# Swap by swap: a nanobody against a Sphingobium regulator

Our target is a LysR family transcriptional regulator from Sphingobium.

Target sequence: MQLLHDFRPNYFGDAMRKKVPEAPNPRPPIRQFNAGWLESFLKVAETRHFTQASEALGWHRSNVKRDIMALEKWLGRVLFYDHVSLRLTDDGKIFQSDAVKMLDLLKQSRAPIRTPAK

Starting nanobody, numbered sequentially along the chain: QVQLQESGGGLVQPGGSLRLSCAASGSTISNHYMGWYRQVPGKERELVATITPGGVTYFADSARGRFTISRGNAKNTVYLQMNNLKPEDTAVYYCWSNNALIDEERTWGQGTQVTVSS

Predicted structure:
Amino acid sequence: MQLLHDFRPNYFGDAMRKKVPEAPNPRPPIRQFNAGWLESFLKVAETRHFTQASEALGWHRSNVKRDIMALEKWLGRVLFYDHVSLRLTDDGKIFQSDAVKMLDLLKQSRAPIRTPAK
Amino acid sequence: QVQLQESGGGLVQPGGSLRLSCAASGSTISNHYMGWYRQVPGKERELVATITPGGVTYFADSARGRFTISRGNAKNTVYLQMNNLKPEDTAVYYCWSNNALIDEERTWGQGTQVTVSS
Repeated sequence: MQLLHDFRPNYFGDAMRKKVPEAPNPRPPIRQFNAGWLESFLKVAETRHFTQASEALGWHRSNVKRDIMALEKWLGRVLFYDHVSLRLTDDGKIFQSDAVKMLDLLKQSRAPIRTPAK
Repeated sequence: QVQLQESGGGLVQPGGSLRLSCAASGSTISNHYMGWYRQVPGKERELVATITPGGVTYFADSARGRFTISRGNAKNTVYLQMNNLKPEDTAVYYCWSNNALIDEERTWGQGTQVTVSS
């Protein structure tokens, strides 16, 4: 199943039907997205330990876990098989690559710098 | 601590349907990852389906398109609807639970036998 690039919801055509009056259909709007969720997700994926991720991020494990739950709900995808093994699902592996790119773009946008010669 | 009781297994012919139930007691499951694994004798348990606290679902390739998972929070129960059953679906099905907000080991039910045979 590959609707990479987020052609919602798994399709191409529905964007042209914006005028469909509708039953409220709960797709979380982009404005509800929190970039901090990406930081929590990536750190957990890298360390595979909530304690290590919490220490690296400087905030409580419960908040890290809530970030992942919120991210999964917003995406509509399960990213980890379980919170014990913290192995990524196939969707989690795909999203990990996307999440790295999104954070990199955010960092570039905030700091337009000339990188010093190392 | 949550305790899990599966029901709904049995003998069914190929192409048939079964609905498994996993009743939880001891605590509410609203903040739990829930799901189903299955095991054929002599093989490792394999994931069948997961449902997040937020209602997001994930299915193994063998189950996708034929099975659905849902939760009834009012009954503190998770369901696995299995349609178009095949002999390859014959296994012991185990419900599992993992509290998403605390560190604890995954809890398992006792299992329910599903046999798909003509």

Every structure and every effect on binding that we discuss is computed, and none is measured.

## G54D

We begin in the nanobody's CDR2, where G54 only grazes K73 on a target helix. The candidate puts an aspartate there.

Predicted binding is stronger, and this becomes our incumbent, the best design so far. D54 rests against K73 and forms a salt bridge with it. Glycine has no side chain to offer the lysine, so the new charge pair is the likely reason.

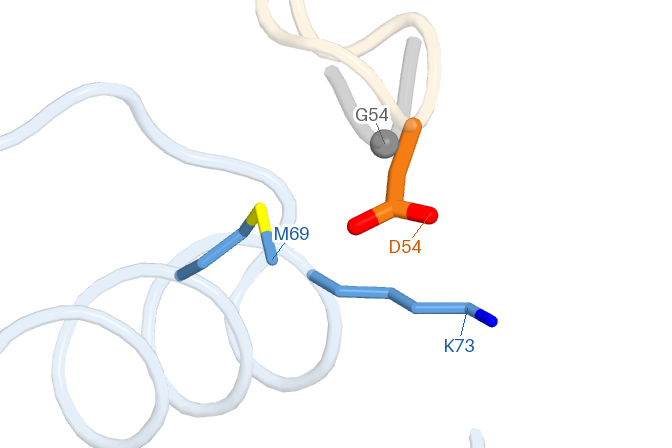
G54D near target M69 and K73, with the old residue in gray, the new one in orange and the target's residues in blue. In every panel, a dashed line is a polar contact in that particular model; a bond that most other predictions lack is treated as absent in the text.

## R106L

Over in CDR3, R106 lies against D82 in a target loop and makes a salt bridge to it. What happens with leucine?

We get stronger predicted binding, and the swap stays. L106 contacts both D82 and V84 of the target. The pose shifts, giving the binder's T50 a hydrogen bond to the backbone of target Y81, while binder Y33 loses its hydrogen bond to target H83. Nonpolar contact with the valine, along with the new seating, seems to outweigh the salt bridge.

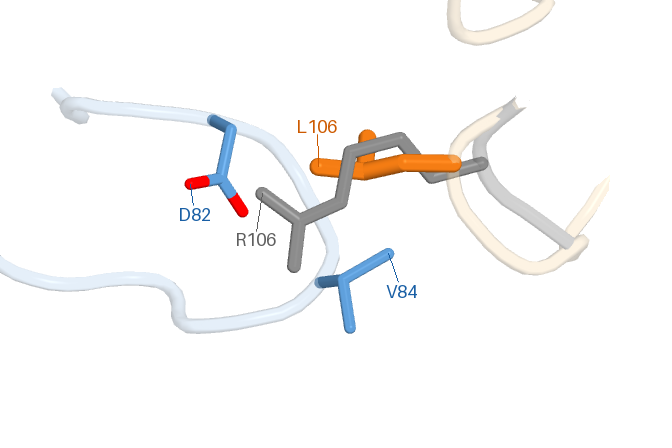
R106L beside target D82 and V84, with the old binder laid onto the new pose.

## D54S

Back at D54, which pairs with the target's K73, we try serine.

Predicted binding weakens, so we keep the aspartate. The nanobody shifts, and S54 still touches K73 but cannot form a salt bridge. This suggests that the charge matters beyond simple contact.

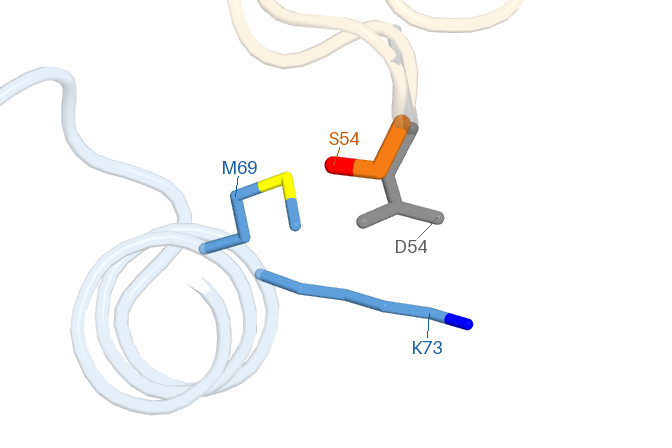
D54S with target M69 and K73.

## L106P

Now proline replaces L106, which sits against the target's D82 and V84.

The incumbent stays, because predicted binding is weaker. P106 keeps only the V84 contact. In the shifted pose, CDR3 gains contacts with target K65 and M69, but binder T50 comes off target V78. Proline's short, rigid ring probably covers this loop less well than leucine.

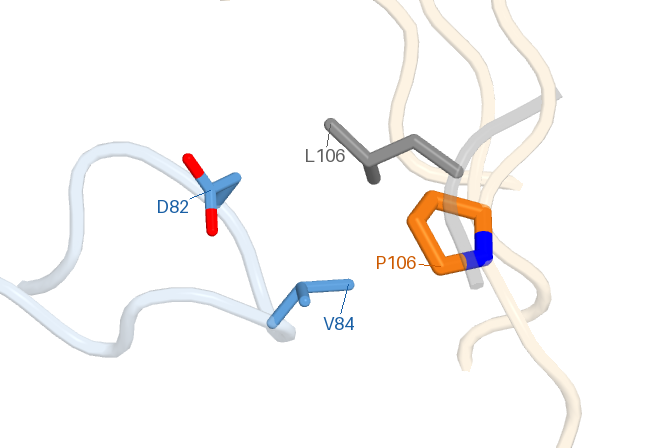
L106P next to target D82 and V84.

## L101D, I102T and L106P

This candidate combines swaps in CDR3. L101 brushes the target's S62, K65, R66 and M69, I102 skims K65, and L106 leans on D82 and V84.

Here predicted binding is far weaker, and we carry nothing forward. The backbones of D101 and T102 hydrogen-bond to target R66 and K65 respectively, and P106 again holds only V84. The pose moves, costing binder D103 its salt bridge to K65. Since proline alone does less damage, the other swaps probably add to the loss, though we cannot separate them.

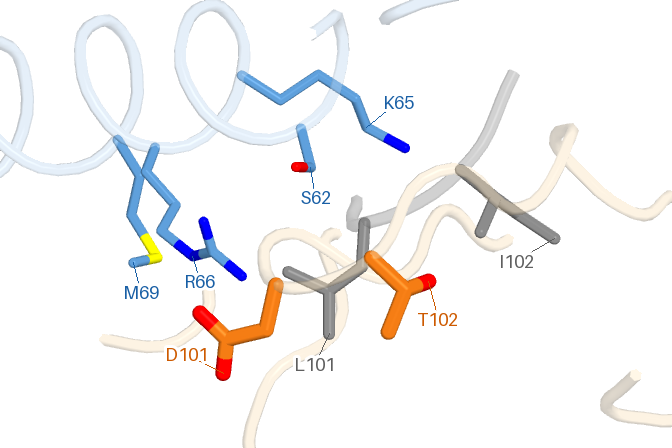
L101D and I102T facing target S62, K65, R66 and M69.

## Y58W

In CDR2, Y58 rests on the target's V78 and T89. We enlarge its ring to tryptophan.

The result is weaker predicted binding, so tyrosine remains. W58 keeps those contacts and reaches target Y81, but the nanobody shifts, and its T50 loses both the V78 contact and the hydrogen bond to Y81's backbone. The bigger ring appears to gain its contact at a neighbor's expense.

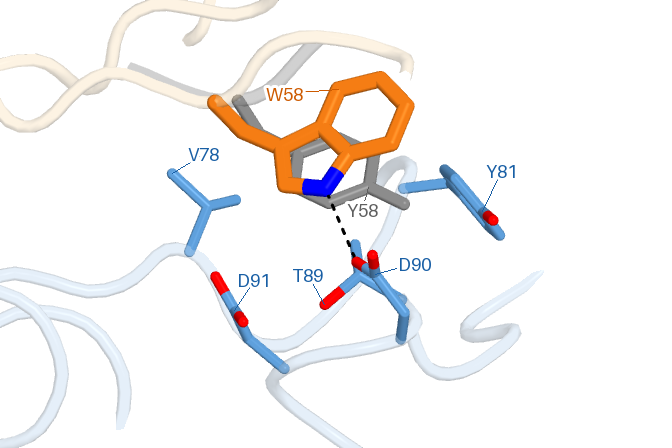
Y58W among target V78, Y81, T89, D90 and D91.

## L106Y

Next, tyrosine takes the place of L106 against the target's D82 and V84.

Predicted binding is much weaker, and we keep leucine. Locally, things look fine: Y106 touches both residues and hydrogen-bonds to the backbone of target H83. But the pose changes, and binder T50 again loses its hold on V78 and Y81. Accommodating the hydroxyl may pull the nanobody out of a better position.

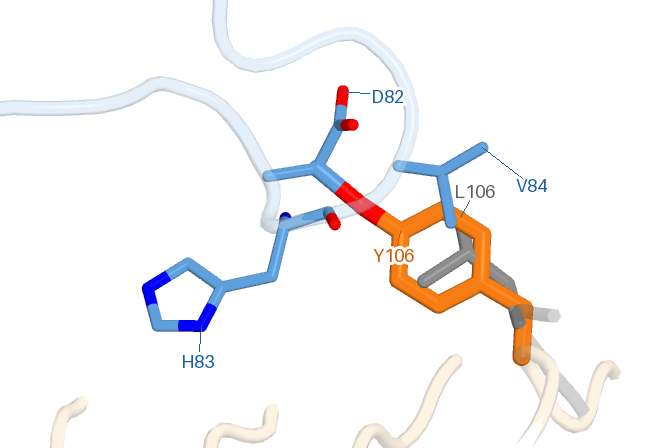
L106Y with target D82, H83 and V84.

## N98E, L101N and D103S

Staying in CDR3, N98 lightly touches the target's K65, H83 and V84, and L101 grazes the helix from S62 to M69. D103 makes salt bridges to R61 and K65. All of them change together.

This candidate is set aside, with far weaker predicted binding. E98 pairs with K65 and rests on H83, N101 just brushes M69, and S103 makes a backbone hydrogen bond to K65. The pose shifts, and the salt bridge to R61 is gone. That loss may matter, but no single swap can be blamed.

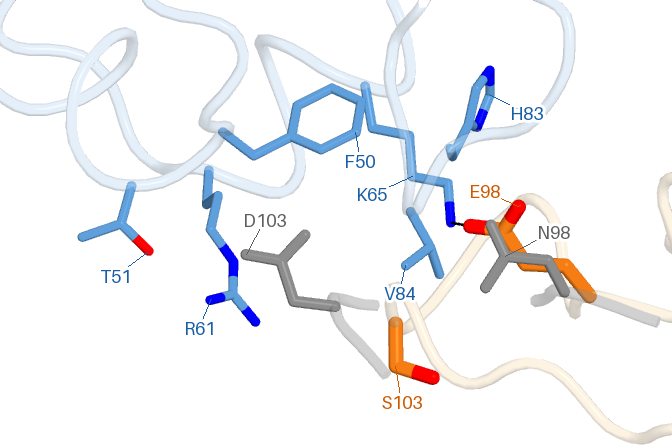
N98E and D103S near target F50, R61, K65, H83 and V84.

## V56R

The CDR2 residue V56 lies along the target loop formed by G76, R77 and V78. Suppose we make it arginine.

Predicted binding becomes much weaker, so valine stays. R56 touches G76 and hydrogen-bonds to the backbone of target E72, but leaves R77 and V78. As the pose shifts, binder D54 loses its salt bridge to K73. A long, positive side chain is probably awkward so close to the target's K73 and R77.

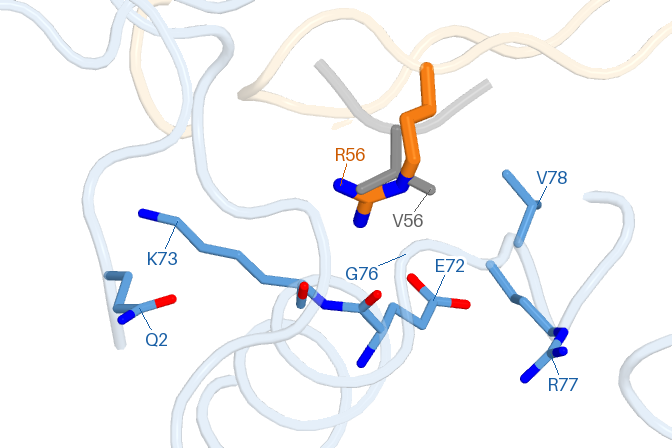
V56R with target E72, K73, G76, R77 and V78.

## Y58R

We also try arginine at Y58, whose ring contacts the target's V78 and T89.

Predicted binding is far weaker, and the incumbent holds. The modelled pose is too uncertain for us to read any contacts. A flexible, charged chain may be a poor substitute for the ring, but that is conjecture.

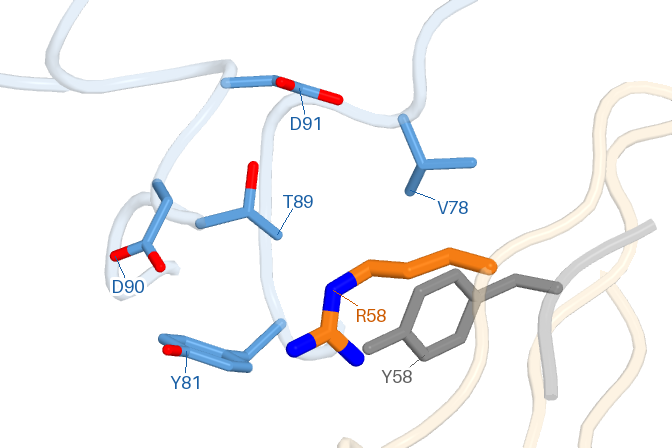
Y58R in the region of target V78, Y81, T89, D90 and D91.

## I102G

In CDR3, I102 makes only glancing contact with the target's K65. Glycine removes its side chain altogether.

With stronger predicted binding, this candidate becomes the incumbent. The backbone of G102 hydrogen-bonds to K65, and the pose adjusts. Binder E104 now rests on target F50 and takes over the salt bridges to R61 and K65 from D103. Glycine's flexibility plausibly lets the loop present a better-placed acid.

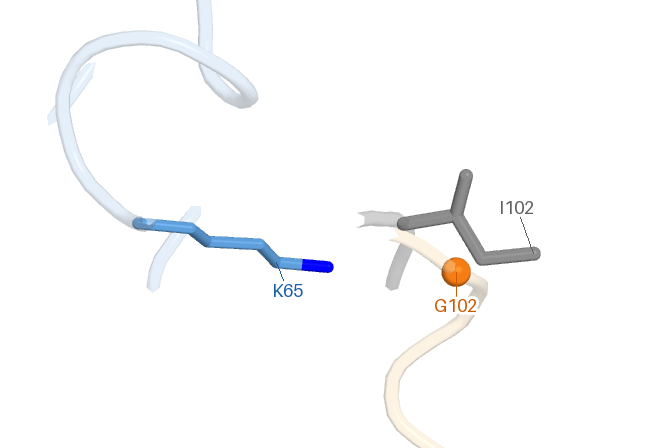
I102G beside target K65.

## L106F

We return to L106, still against the target's D82 and V84, and substitute phenylalanine.

Predicted binding is essentially unchanged, and leucine stays. F106 touches the same residues, while binder D103 regains a salt bridge to target R61. So a ring can fit here, which points to the hydroxyl as tyrosine's problem, although that swap was made on an earlier incumbent.

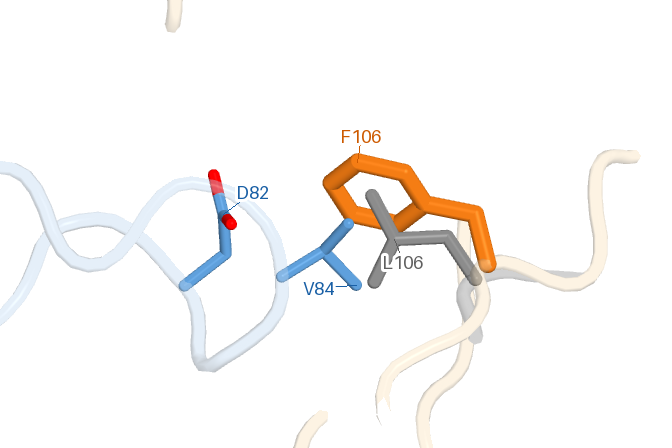
L106F against target D82 and V84.

## Y33R, D54L and D103G

These swaps span the CDRs. Y33, in CDR1, contacts the target's M69, E72 and H83 and hydrogen-bonds to E72. D54 pairs with K73, and D103 now only skims R61 and K65.

Together they give much weaker predicted binding, and none is kept. R33 forms a salt bridge with E72 and hydrogen-bonds to H83 and the backbone of target F80. L54 touches M69 and K73 without a charge pair, and G103 grazes K65. Losing the acid at 54 probably contributes, given the serine result, but we cannot apportion the damage.

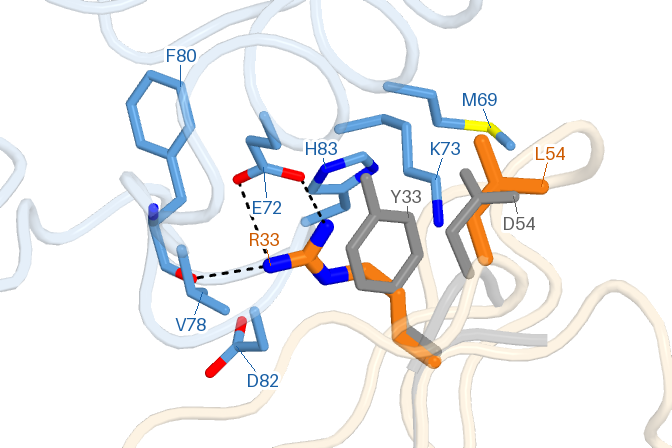
Y33R and D54L with target M69, E72, K73, F80 and H83.

## Y58S

In the current incumbent, Y58 contacts the target's V78 and T89 and also hydrogen-bonds to the backbone of D90. We shorten it to serine.

Predicted binding comes out weaker, so we retain tyrosine. S58 reaches only V78, and binder T50 loses its hydrogen bond to target Y81. Tyrosine seems to have the right length and shape to span this patch.

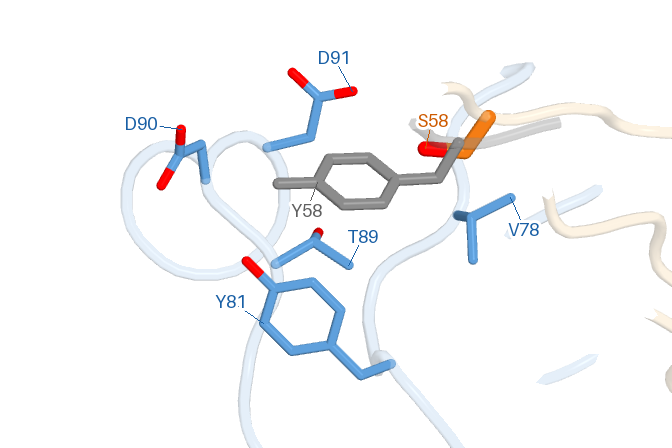
Y58S near target V78, Y81, T89, D90 and D91.

## V56A

Now alanine replaces V56, which runs along the target's G76, R77 and V78.

We see about the same predicted binding, and the incumbent stands. A56 is left with just a light touch on V78. Valine's contacts apparently add little, so arginine's cost more likely comes from what it introduces than from what it removes.

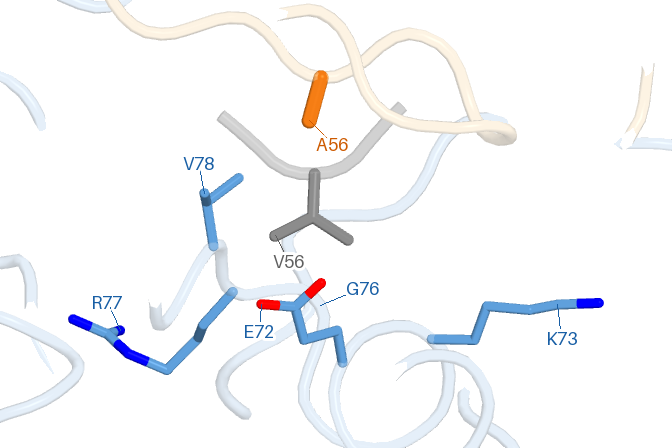
V56A alongside target G76, R77 and V78.

## N98S, L101F and L106K

In CDR3, N98 grazes the target's H83, L101 leans on R66, and L106 covers D82 and V84. This candidate changes each of them.

Predicted binding is weaker, and we leave these swaps behind. S98 still grazes H83, and F101 rests on M69 in place of R66. K106 keeps leucine's contacts and adds a salt bridge to D82. The outcome fits the earlier preference for leucine over arginine, though lysine's own effect is not isolated.

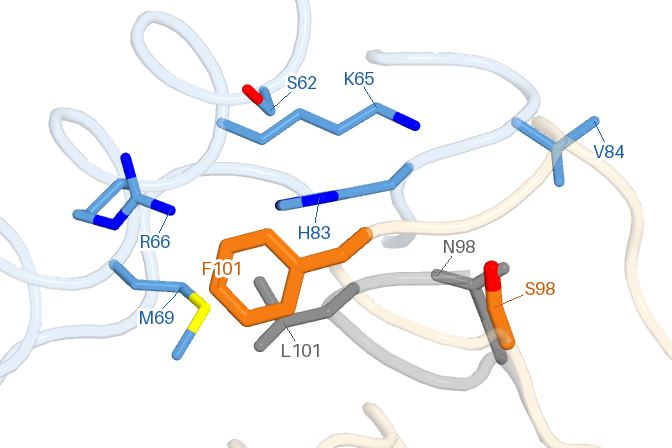
L101F and N98S near target R66, M69 and H83.

## G55S, T57F and N98T

Here we change residues on the fringe. In CDR2, G55 has no consistent target contact and T57 skims the target's V78. In CDR3, N98 brushes H83.

Predicted binding is stronger, and all these swaps enter the incumbent. Yet S55 still makes no lasting contact, F57 only skims V78, and T98 only brushes H83. The contacts do not explain the gain, and we cannot credit any one swap.

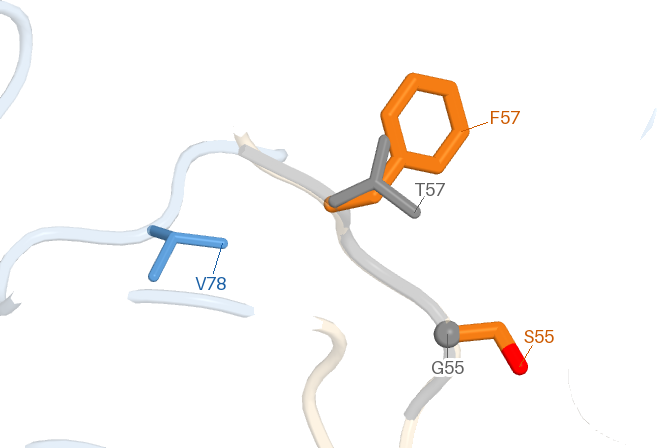
T57F and G55S near target V78.

## L106S

This candidate puts serine in place of L106, the residue covering the target's D82 and V84.

Far weaker predicted binding follows, so leucine remains. S106 hardly reaches V84 and leaves D82, and binder T50 loses contact with target V78. A small polar residue apparently cannot supply the nonpolar surface this spot favors.

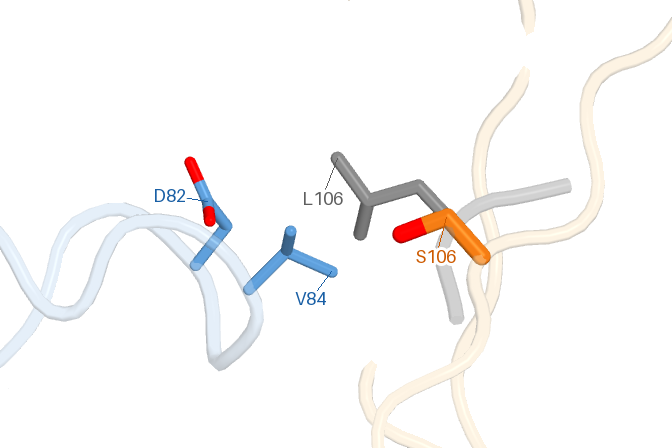
L106S with target D82 and V84.

## D54G

We take D54, still salt-bridged to the target's K73, back to its original glycine.

Predicted binding is weaker, and aspartate stays. G54 has no stable contact with the target. The charge pair seems to remain useful even after the changes around it.

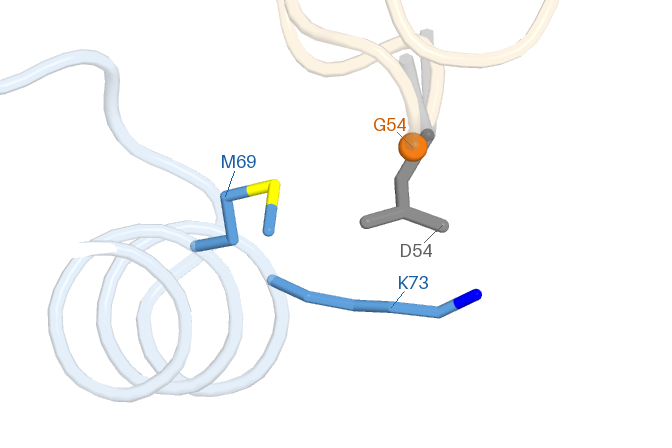
D54G beside target M69 and K73.

## What the predictions favor

Our best design carries G54D, G55S, T57F, N98T, I102G and L106 in place of the original arginine (R106L). Its predicted binding is far stronger than that of the starting nanobody, and its interface is modelled with confidence.

Final sequence: QVQLQESGGGLVQPGGSLRLSCAASGSTISNHYMGWYRQVPGKERELVATITPDSVFYFADSARGRFTISRGNAKNTVYLQMNNLKPEDTAVYYCWSTNALGDEELTWGQGTQVTVSS

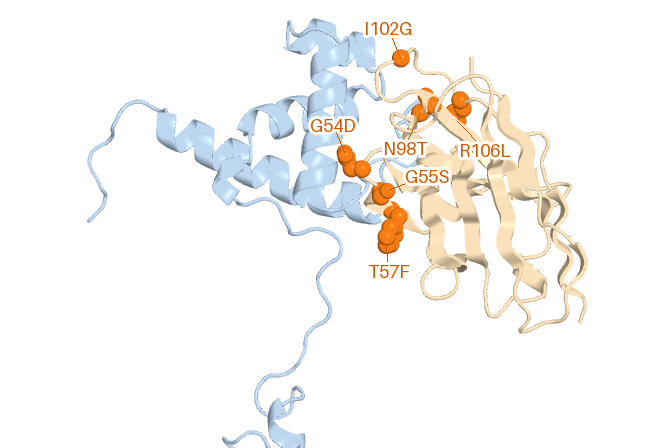
The whole final complex, with the target in pale blue, the binder in pale orange and side chains that differ from the start as orange spheres.

So what does this target want? At its positively charged helical residues, the predictions favor well-placed acids. Aspartate at binder position 54 meets target K73. Binder E104 meets target R61 and K65, apparently helped by glycine at 102, although E104 itself is never varied.

Against the target's D82 and V84, they favor a sizeable nonpolar side chain at binder position 106, either leucine or phenylalanine. Serine, proline and tyrosine do worse there, as does arginine despite its salt bridge.

Along the target's V78 and T89, binder position 58 does best with tyrosine among the residues tried. Position 56 accepts valine or alanine, and arginine is best avoided at both. Binder Y33 and L101 also carry contacts, around target M69, but we only see them changed in combinations.

Above all, the predictions favor preserving the overall fit. Many weaker candidates gain a local hydrogen bond or contact while binder T50 loses its hold on target V78 or Y81, so judge each swap by what happens across the whole interface.